# A nanobody against the strands of a DUF306 protein

A lone aspartate, the only acidic residue in the binding site, sat on a strand of the target, a DUF306 domain-containing protein from Intrasporangiaceae. Around it lay a mixture of aliphatic, small and basic residues.

Target sequence: MGDELSGTAWTVVELSGEPTQEPRPQVRFGEDGRVSGTTGVNRLIGTYAVDADGLLDLKGATTLMAGPEAAMRQESALLRAIGAPVPFTLSADRLELAAPDGSVGVVLVPAAGDPVLV

Starting nanobody: EVQLLESGGGLVQPGGSLRLSCAASGRTSSINAMGWFRQAPGKGREFVATILWSGGGTYYGDSVKGRFTISRDNSKNTAYLQMNSLRAEDTAVYYCAATSKRFFIMSDPEDYDYWGQGTQVTVSS

Predicted complex (target, then binder):
Amino acid sequence: MGDELSGTAWTVVELSGEPTQEPRPQVRFGEDGRVSGTTGVNRLIGTYAVDADGLLDLKGATTLMAGPEAAMRQESALLRAIGAPVPFTLSADRLELAAPDGSVGVVLVPAAGDPVLV
Amino acid sequence: EVQLLESGGGLVQPGGSLRLSCAASGRTSSINAMGWFRQAPGKGREFVATILWSGGGTYYGDSVKGRFTISRDNSKNTAYLQMNSLRAEDTAVYYCAATSKRFFIMSDPEDYDYWGQGTQVTVSS
């Protein structure tokens, strides 16, 4: 189920093995199946679900803002990493999304002031 | 493929209201979002509004925010644009658009894969 993600908010701290830089992407999983946040450059809105295979399935749209080259590369890496349903591992202080090769593709930690509660 | 058919255009006085509909047919299960663009004579296409199909999230162009509301009825594969407080500047051909992309830029017409033929909205005394 996706209920463990509901009501939680996260900051992306690692993409493809590389630490993120400010402004860091942020993702909030709403209680109504909505996802929202920022890529660090653009606002992100969309939906999430955990499919029958246990994969996190995200769909969404972004605004169209230009930013510094490093922030745009970070945005592109995030969008590529969530561009297909992805295995995930959730704990009290960490969310990991798998890369296609089975390694860790995205590491997220709770956003400031929003602890993950089960 | 997906086909889009707009309806509901017409002539209306300033301050009035109009509701546009866009019915989708064909492979509608592939639609991830539907939206509206408009084009006044001699101008490019302007983003009006979009709605995410499975989640209900919406986004509006600055010129219509607060006056227009986009909604959907998934059982009819139809998006609606409720246009209130209409002004002369809203006069345009309104085009329904849809995308099957998983991620897309809401205001970029090139990110929308399917387009209707348009319906005329005229706001005049």

All structures and binding effects described here came from computation, with no experimental measurement. Residues are numbered sequentially along each chain, without an antibody numbering scheme. Each mutant was built from, and compared with, the current lead, meaning the best design up to that point.

## CDR3 along the target strand

The first mutant carried Arg102→Ala/Phe103→Ser. The binder's Arg102 had formed a salt bridge with target Asp57 and hydrogen bonds to the backbone of Leu58 and Gly83, while its Phe103 nestled among target Leu44, Leu58 and Ile82. Predicted affinity was far lower. No reliable binding pose emerged, plausibly because charge pairing and hydrophobic burial vanished together, though neither swap could be blamed alone.

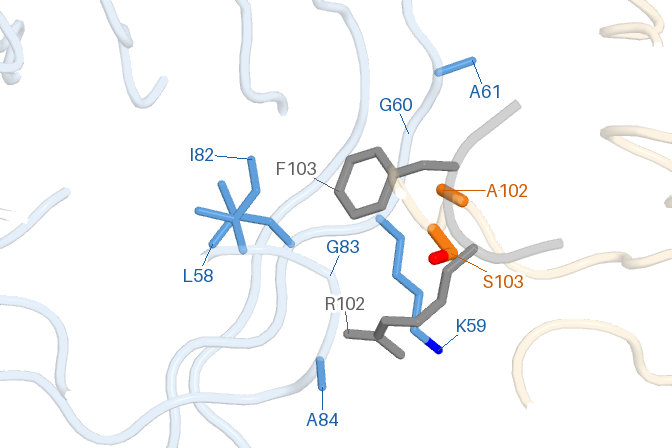
Arg102→Ala/Phe103→Ser near target Leu58, Lys59 and Ile82, with old side chains gray, new ones orange and target residues blue. Each close-up shows one of several predicted models, with close polar atoms joined by dashes; the discussion ignores those that don't recur across predictions.

Next came Ser54→Tyr/Phe104→Trp. Binder Ser54 had grazed target Thr47, and binder Phe104 lay over target Gly60 and Ala61, its backbone hydrogen-bonded to those of Gly60 and Thr62. The predicted effect was neutral, and the starting design remained the lead. Both new residues repeated the old contacts, so their extra bulk apparently found little to engage.

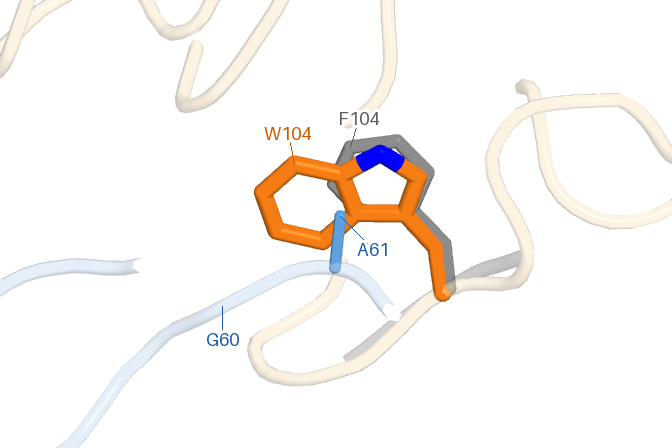
Phe104→Trp beside target Gly60 and Ala61.

Ile105→Arg replaced a side chain that rested against target Leu64. The modelled interface improved, and this mutant became the current lead. Arg105 still leaned on that leucine, and binder Asp108 now joined it, although binder Leu52 lost touch with target Gly46. Arginine's hydrocarbon stem can serve for packing, and its charge may have helped position Asp108.

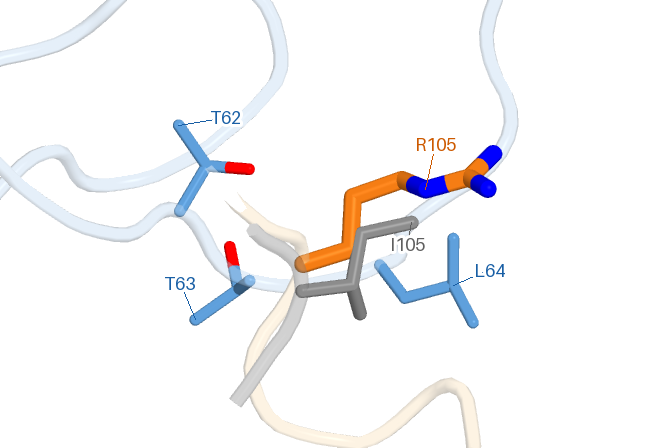
Ile105→Arg beside target Thr62, Thr63 and Leu64.

Met106→Arg altered a residue that covered target Ile45, Ala61, Thr62 and Thr63. This mutant was inferior by the score and was set aside. Arg106 kept only the backbone hydrogen bond to target Thr62, and the binder's Leu52 and Tyr59 also lost contacts. The missing packing probably outweighed new hydrogen bonds from binder Asn32 and Ser54 to target Lys59 and Thr47, respectively.

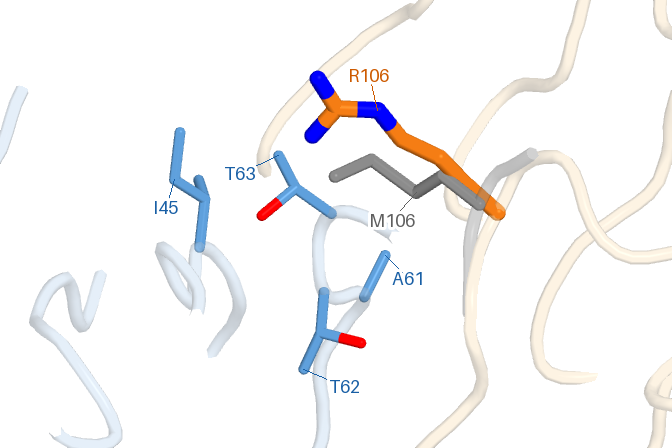
Met106→Arg among target Ile45, Ala61, Thr62 and Thr63.

Arg102→Tyr/Arg105→Ile exchanged the partner of target Asp57 and restored the original residue beside target Leu64. The predicted effect was strongly negative, so both arginines stayed. The mutant could not be placed with confidence. Tyrosine cannot form a salt bridge, which offered one explanation, but the reversion may also have contributed.

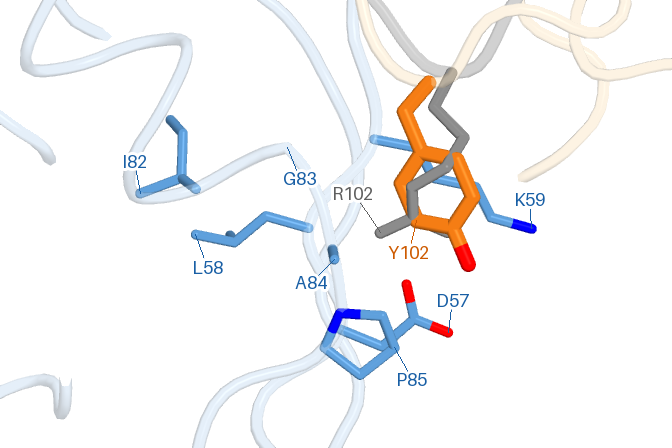
Arg102→Tyr near target Asp57, Lys59 and Gly83.

## CDR2 and the surface around target Ile45

In Leu52→Lys/Gly55→Leu, the outgoing leucine had contacted target Ile45, and the glycine had just brushed target Thr47. Predicted affinity fell sharply, and the lead was unchanged. With no dependable pose, the cause was uncertain: a charge beside a hydrophobic residue or the loss of a flexible glycine could each have been costly.

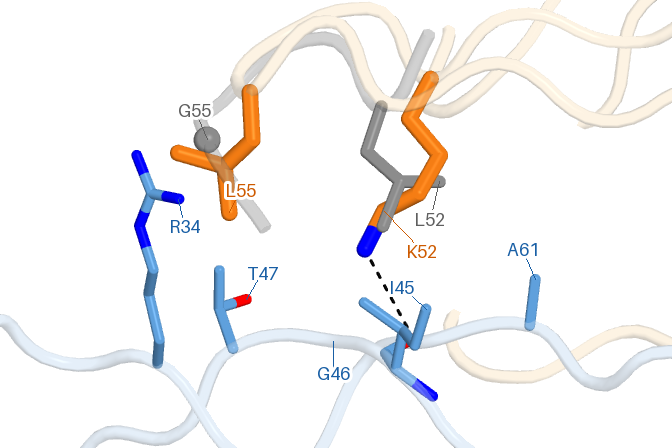
Leu52→Lys/Gly55→Leu near target Arg34, Ile45 and Thr47.

Tyr59→Phe/Met106→Arg removed the hydroxyl from a ring touching target Thr63 and again replaced the methionine spanning target Ile45 and Ala61 through Thr63. The pair was superior by the score, and both swaps were carried forward. Binder Phe59 settled on target Ile45 and Ala61, while Arg106 now lay along target Ala61 through Thr63. The hydrogen bonds from binder Asn32 and Ser54 reappeared. Since Met106→Arg alone had been unfavorable in the same lead, the phenylalanine made the difference, perhaps by covering the hydrophobic surface that methionine vacated.

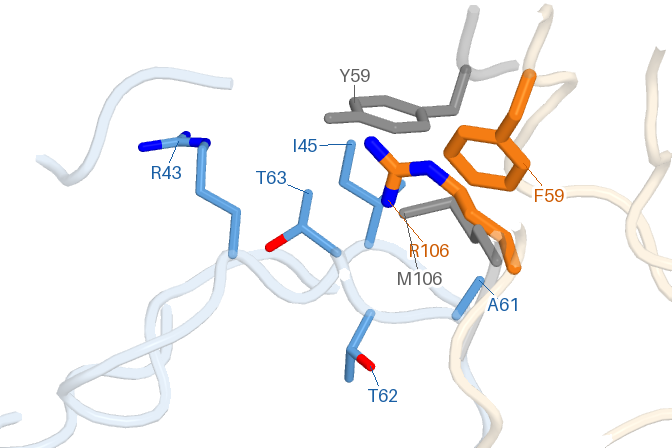
Tyr59→Phe/Met106→Arg near target Arg43, Ile45, Ala61 and Thr63.

Leu52→Phe enlarged a residue that by now only skimmed target Ile45, Gly46 and Ala61. The modelled interface deteriorated greatly, and leucine was retained. The ring pressed against all three and target Gly60, but hydrogen bonds were lost from binder Ser54 to target Thr47 and from the binder's Phe104 backbone to target Thr62. The added bulk may have wedged its neighbors out of position.

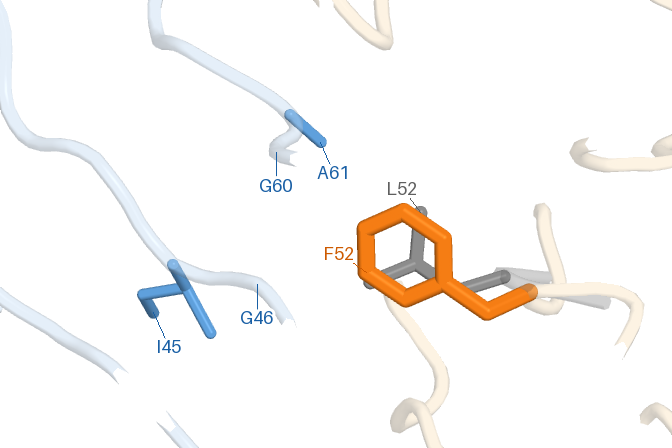
Leu52→Phe against target Ile45, Gly46, Gly60 and Ala61.

Gly57→Ile added a side chain where the binder had made no lasting contact. Predicted affinity was higher, making this the current lead. Ile57 reached target Arg34, Ile45 and Gly46 with no contacts lost elsewhere, which suggested that it filled vacant space over a partly hydrophobic surface.

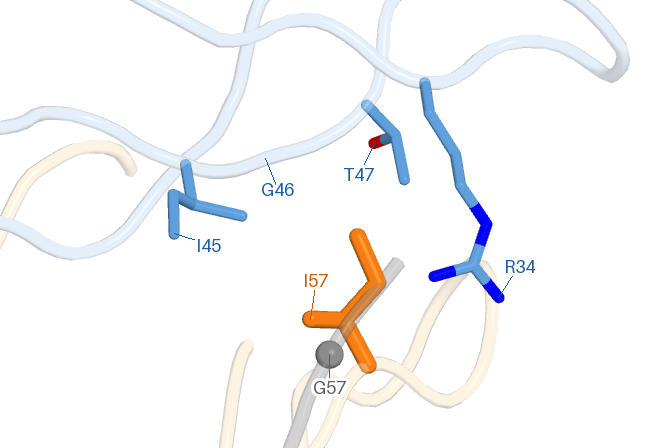
Gly57→Ile near target Arg34, Ile45 and Gly46.

## The strand around target Gly60 and its flanking loops

Phe104→Met removed the ring lying across target Gly60 and Ala61. The predicted effect was negative, and the swap was dropped. Methionine preserved the backbone hydrogen bonds and the Ala61 contact but no longer covered Gly60. Glycine leaves a strand's flat backbone exposed, which probably explained why phenylalanine and tryptophan both suited this spot better.

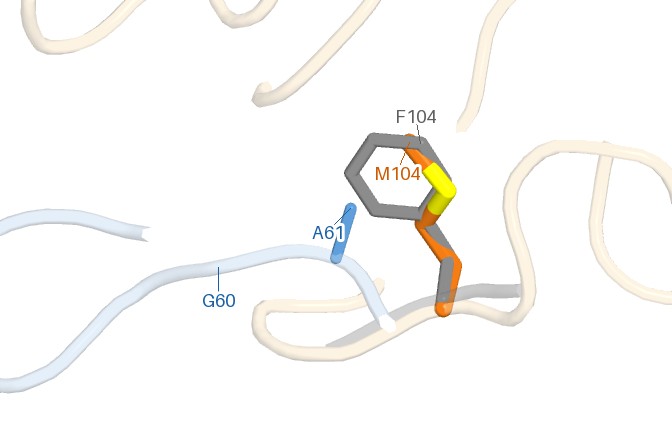
Phe104→Met over target Gly60 and Ala61.

Arg102→Phe/Arg105→Met replaced the arginines that paired with target Asp57 and leaned on target Leu64. The mutant was far inferior by the score and went no further. Met105 kept the leucine contact, and Phe102 lay against target Lys59 and Gly83 through Pro85, but the salt bridge and side-chain hydrogen bonds were gone. Packing seemed a poor substitute for these polar interactions, although the two swaps were not separated.

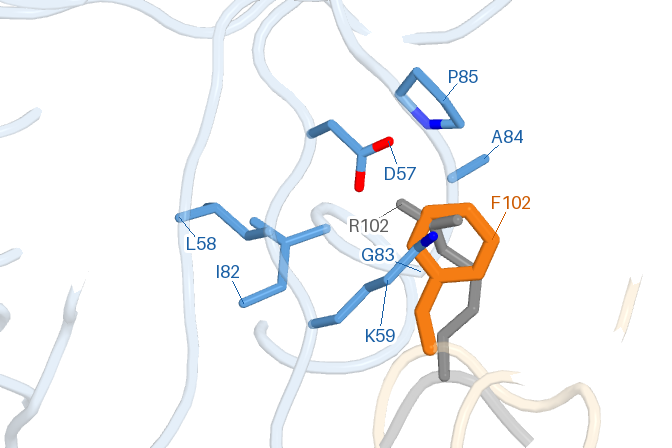
Arg102→Phe near target Asp57, Lys59, Ala84 and Pro85.

Ser107→Asn changed a residue in glancing contact with target Leu64. Predicted affinity was lower, so serine stayed. Asparagine made fuller contact with the leucine, and the contacts alone did not explain the decline.

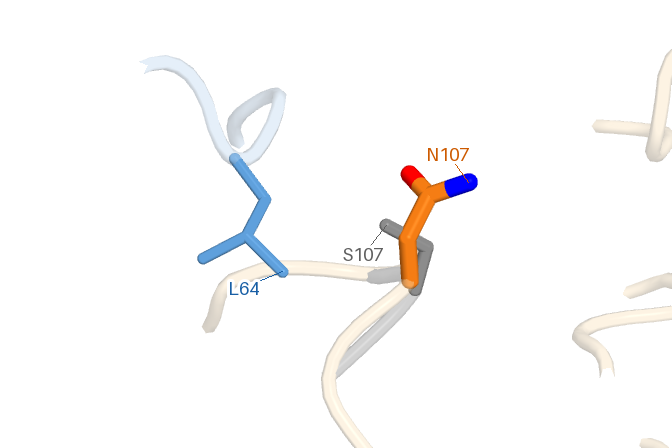
Ser107→Asn beside target Leu64.

Phe59→Tyr/Asp108→Asn modified the ring on target Ile45 and Ala61 along with the acid beside target Leu64. The modelled interface deteriorated, and neither swap was kept. Both residues held their contacts, and the tyrosine added a hydrogen bond to the backbone of target Ile45. Burying a hydroxyl or removing a negative charge near the binder's arginines might have cost more than that bond returned.

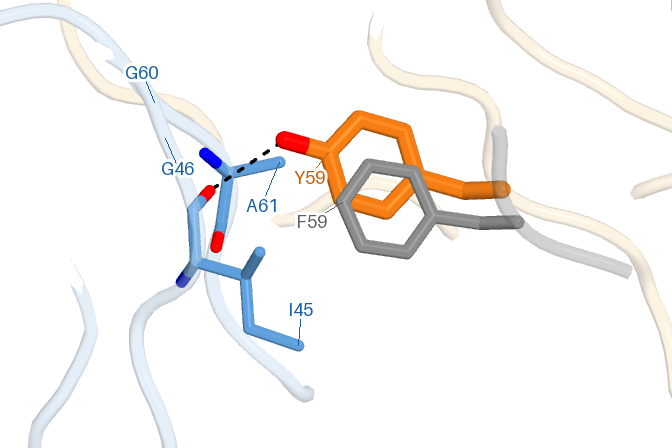
Phe59→Tyr near target Ile45, Gly46 and Ala61.

## The hydrophobic pocket and target Leu64

Phe103→Asp replaced the ring seated among target Leu44, Leu58, Leu79 and Ile82. Predicted affinity was much lower, and the lead stood. No trustworthy pose was found, probably because a carboxylate gives up favorable contact with water and gains little in such a nonpolar pocket.

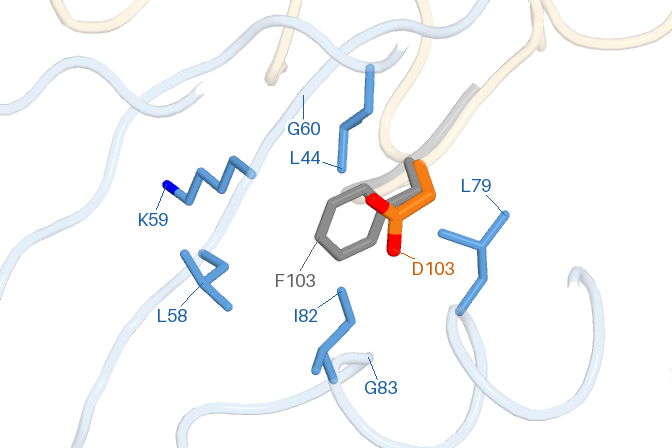
Phe103→Asp, laid onto the earlier design's pose, among target Leu44, Leu58, Leu79 and Ile82.

Arg105→Ile, this time alone, reverted the residue resting on target Leu64. The predicted effect was negative, and arginine remained. Isoleucine still touched the leucine, but binder Asp108 no longer did, and binder Arg106 lost its packing against target Thr62. This mirrored the forward swap and supported the idea that Arg105 helped arrange its neighbors.

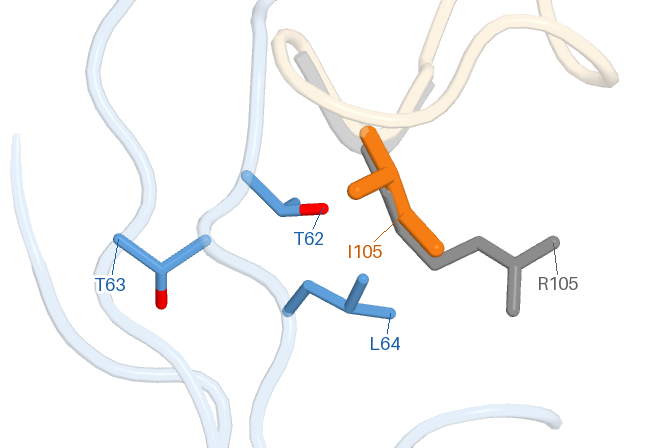
Arg105→Ile beside target Thr62, Thr63 and Leu64.

Phe103→Met put a flexible side chain in place of the ring enclosed by target Leu44, Leu58, Leu79 and Ile82. Predicted affinity was about the same, and the current lead was kept. Methionine reached the same hydrophobic residues, suggesting that nonpolar filling mattered more than aromaticity. Binder Arg102 lost its hydrogen bonds to target Leu58 and Gly83 but kept its salt bridge, hinting that those bonds were dispensable here.

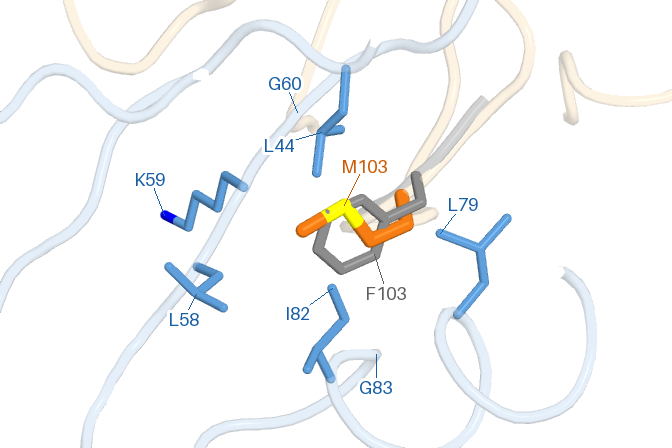
Phe103→Met among target Leu44, Leu58, Leu79 and Ile82.

## The whole interface

The best design overall carried Gly57→Ile/Tyr59→Phe/Ile105→Arg/Met106→Arg. Its interface was confidently modelled, and its predicted affinity was far higher than that of the start.

Final nanobody: EVQLLESGGGLVQPGGSLRLSCAASGRTSSINAMGWFRQAPGKGREFVATILWSGGITFYGDSVKGRFTISRDNSKNTAYLQMNSLRAEDTAVYYCAATSKRFFRRSDPEDYDYWGQGTQVTVSS

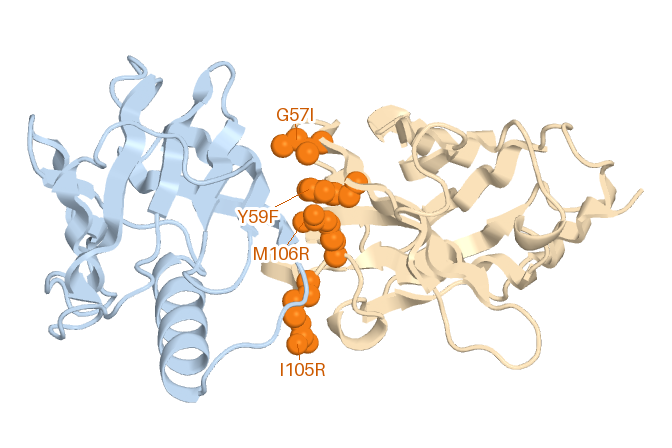
The final complex, with the target pale blue, the binder pale orange and side chains that differ from the start as orange spheres.

The predictions favored a CDR3 whose backbone paired with target Gly60 and Thr62. Along that loop, they favored arginine at 102 facing target Asp57, phenylalanine or methionine at 103 in the hydrophobic pocket, an aromatic ring at 104 over target Gly60, and arginine at 105 beside target Leu64. Around target Ile45, they preferred isoleucine at binder position 57 and phenylalanine at 59, with arginine at 106 faring well only alongside that phenylalanine.

They argued against aspartate at binder position 103, methionine at 104, a bulky ring at 52 and asparagine at 107. Every mutant lacking Arg102 also fared badly, though each carried a second swap. Added contact was not enough in itself: the predictions tended to reward it where it filled open space and left the neighboring interactions intact.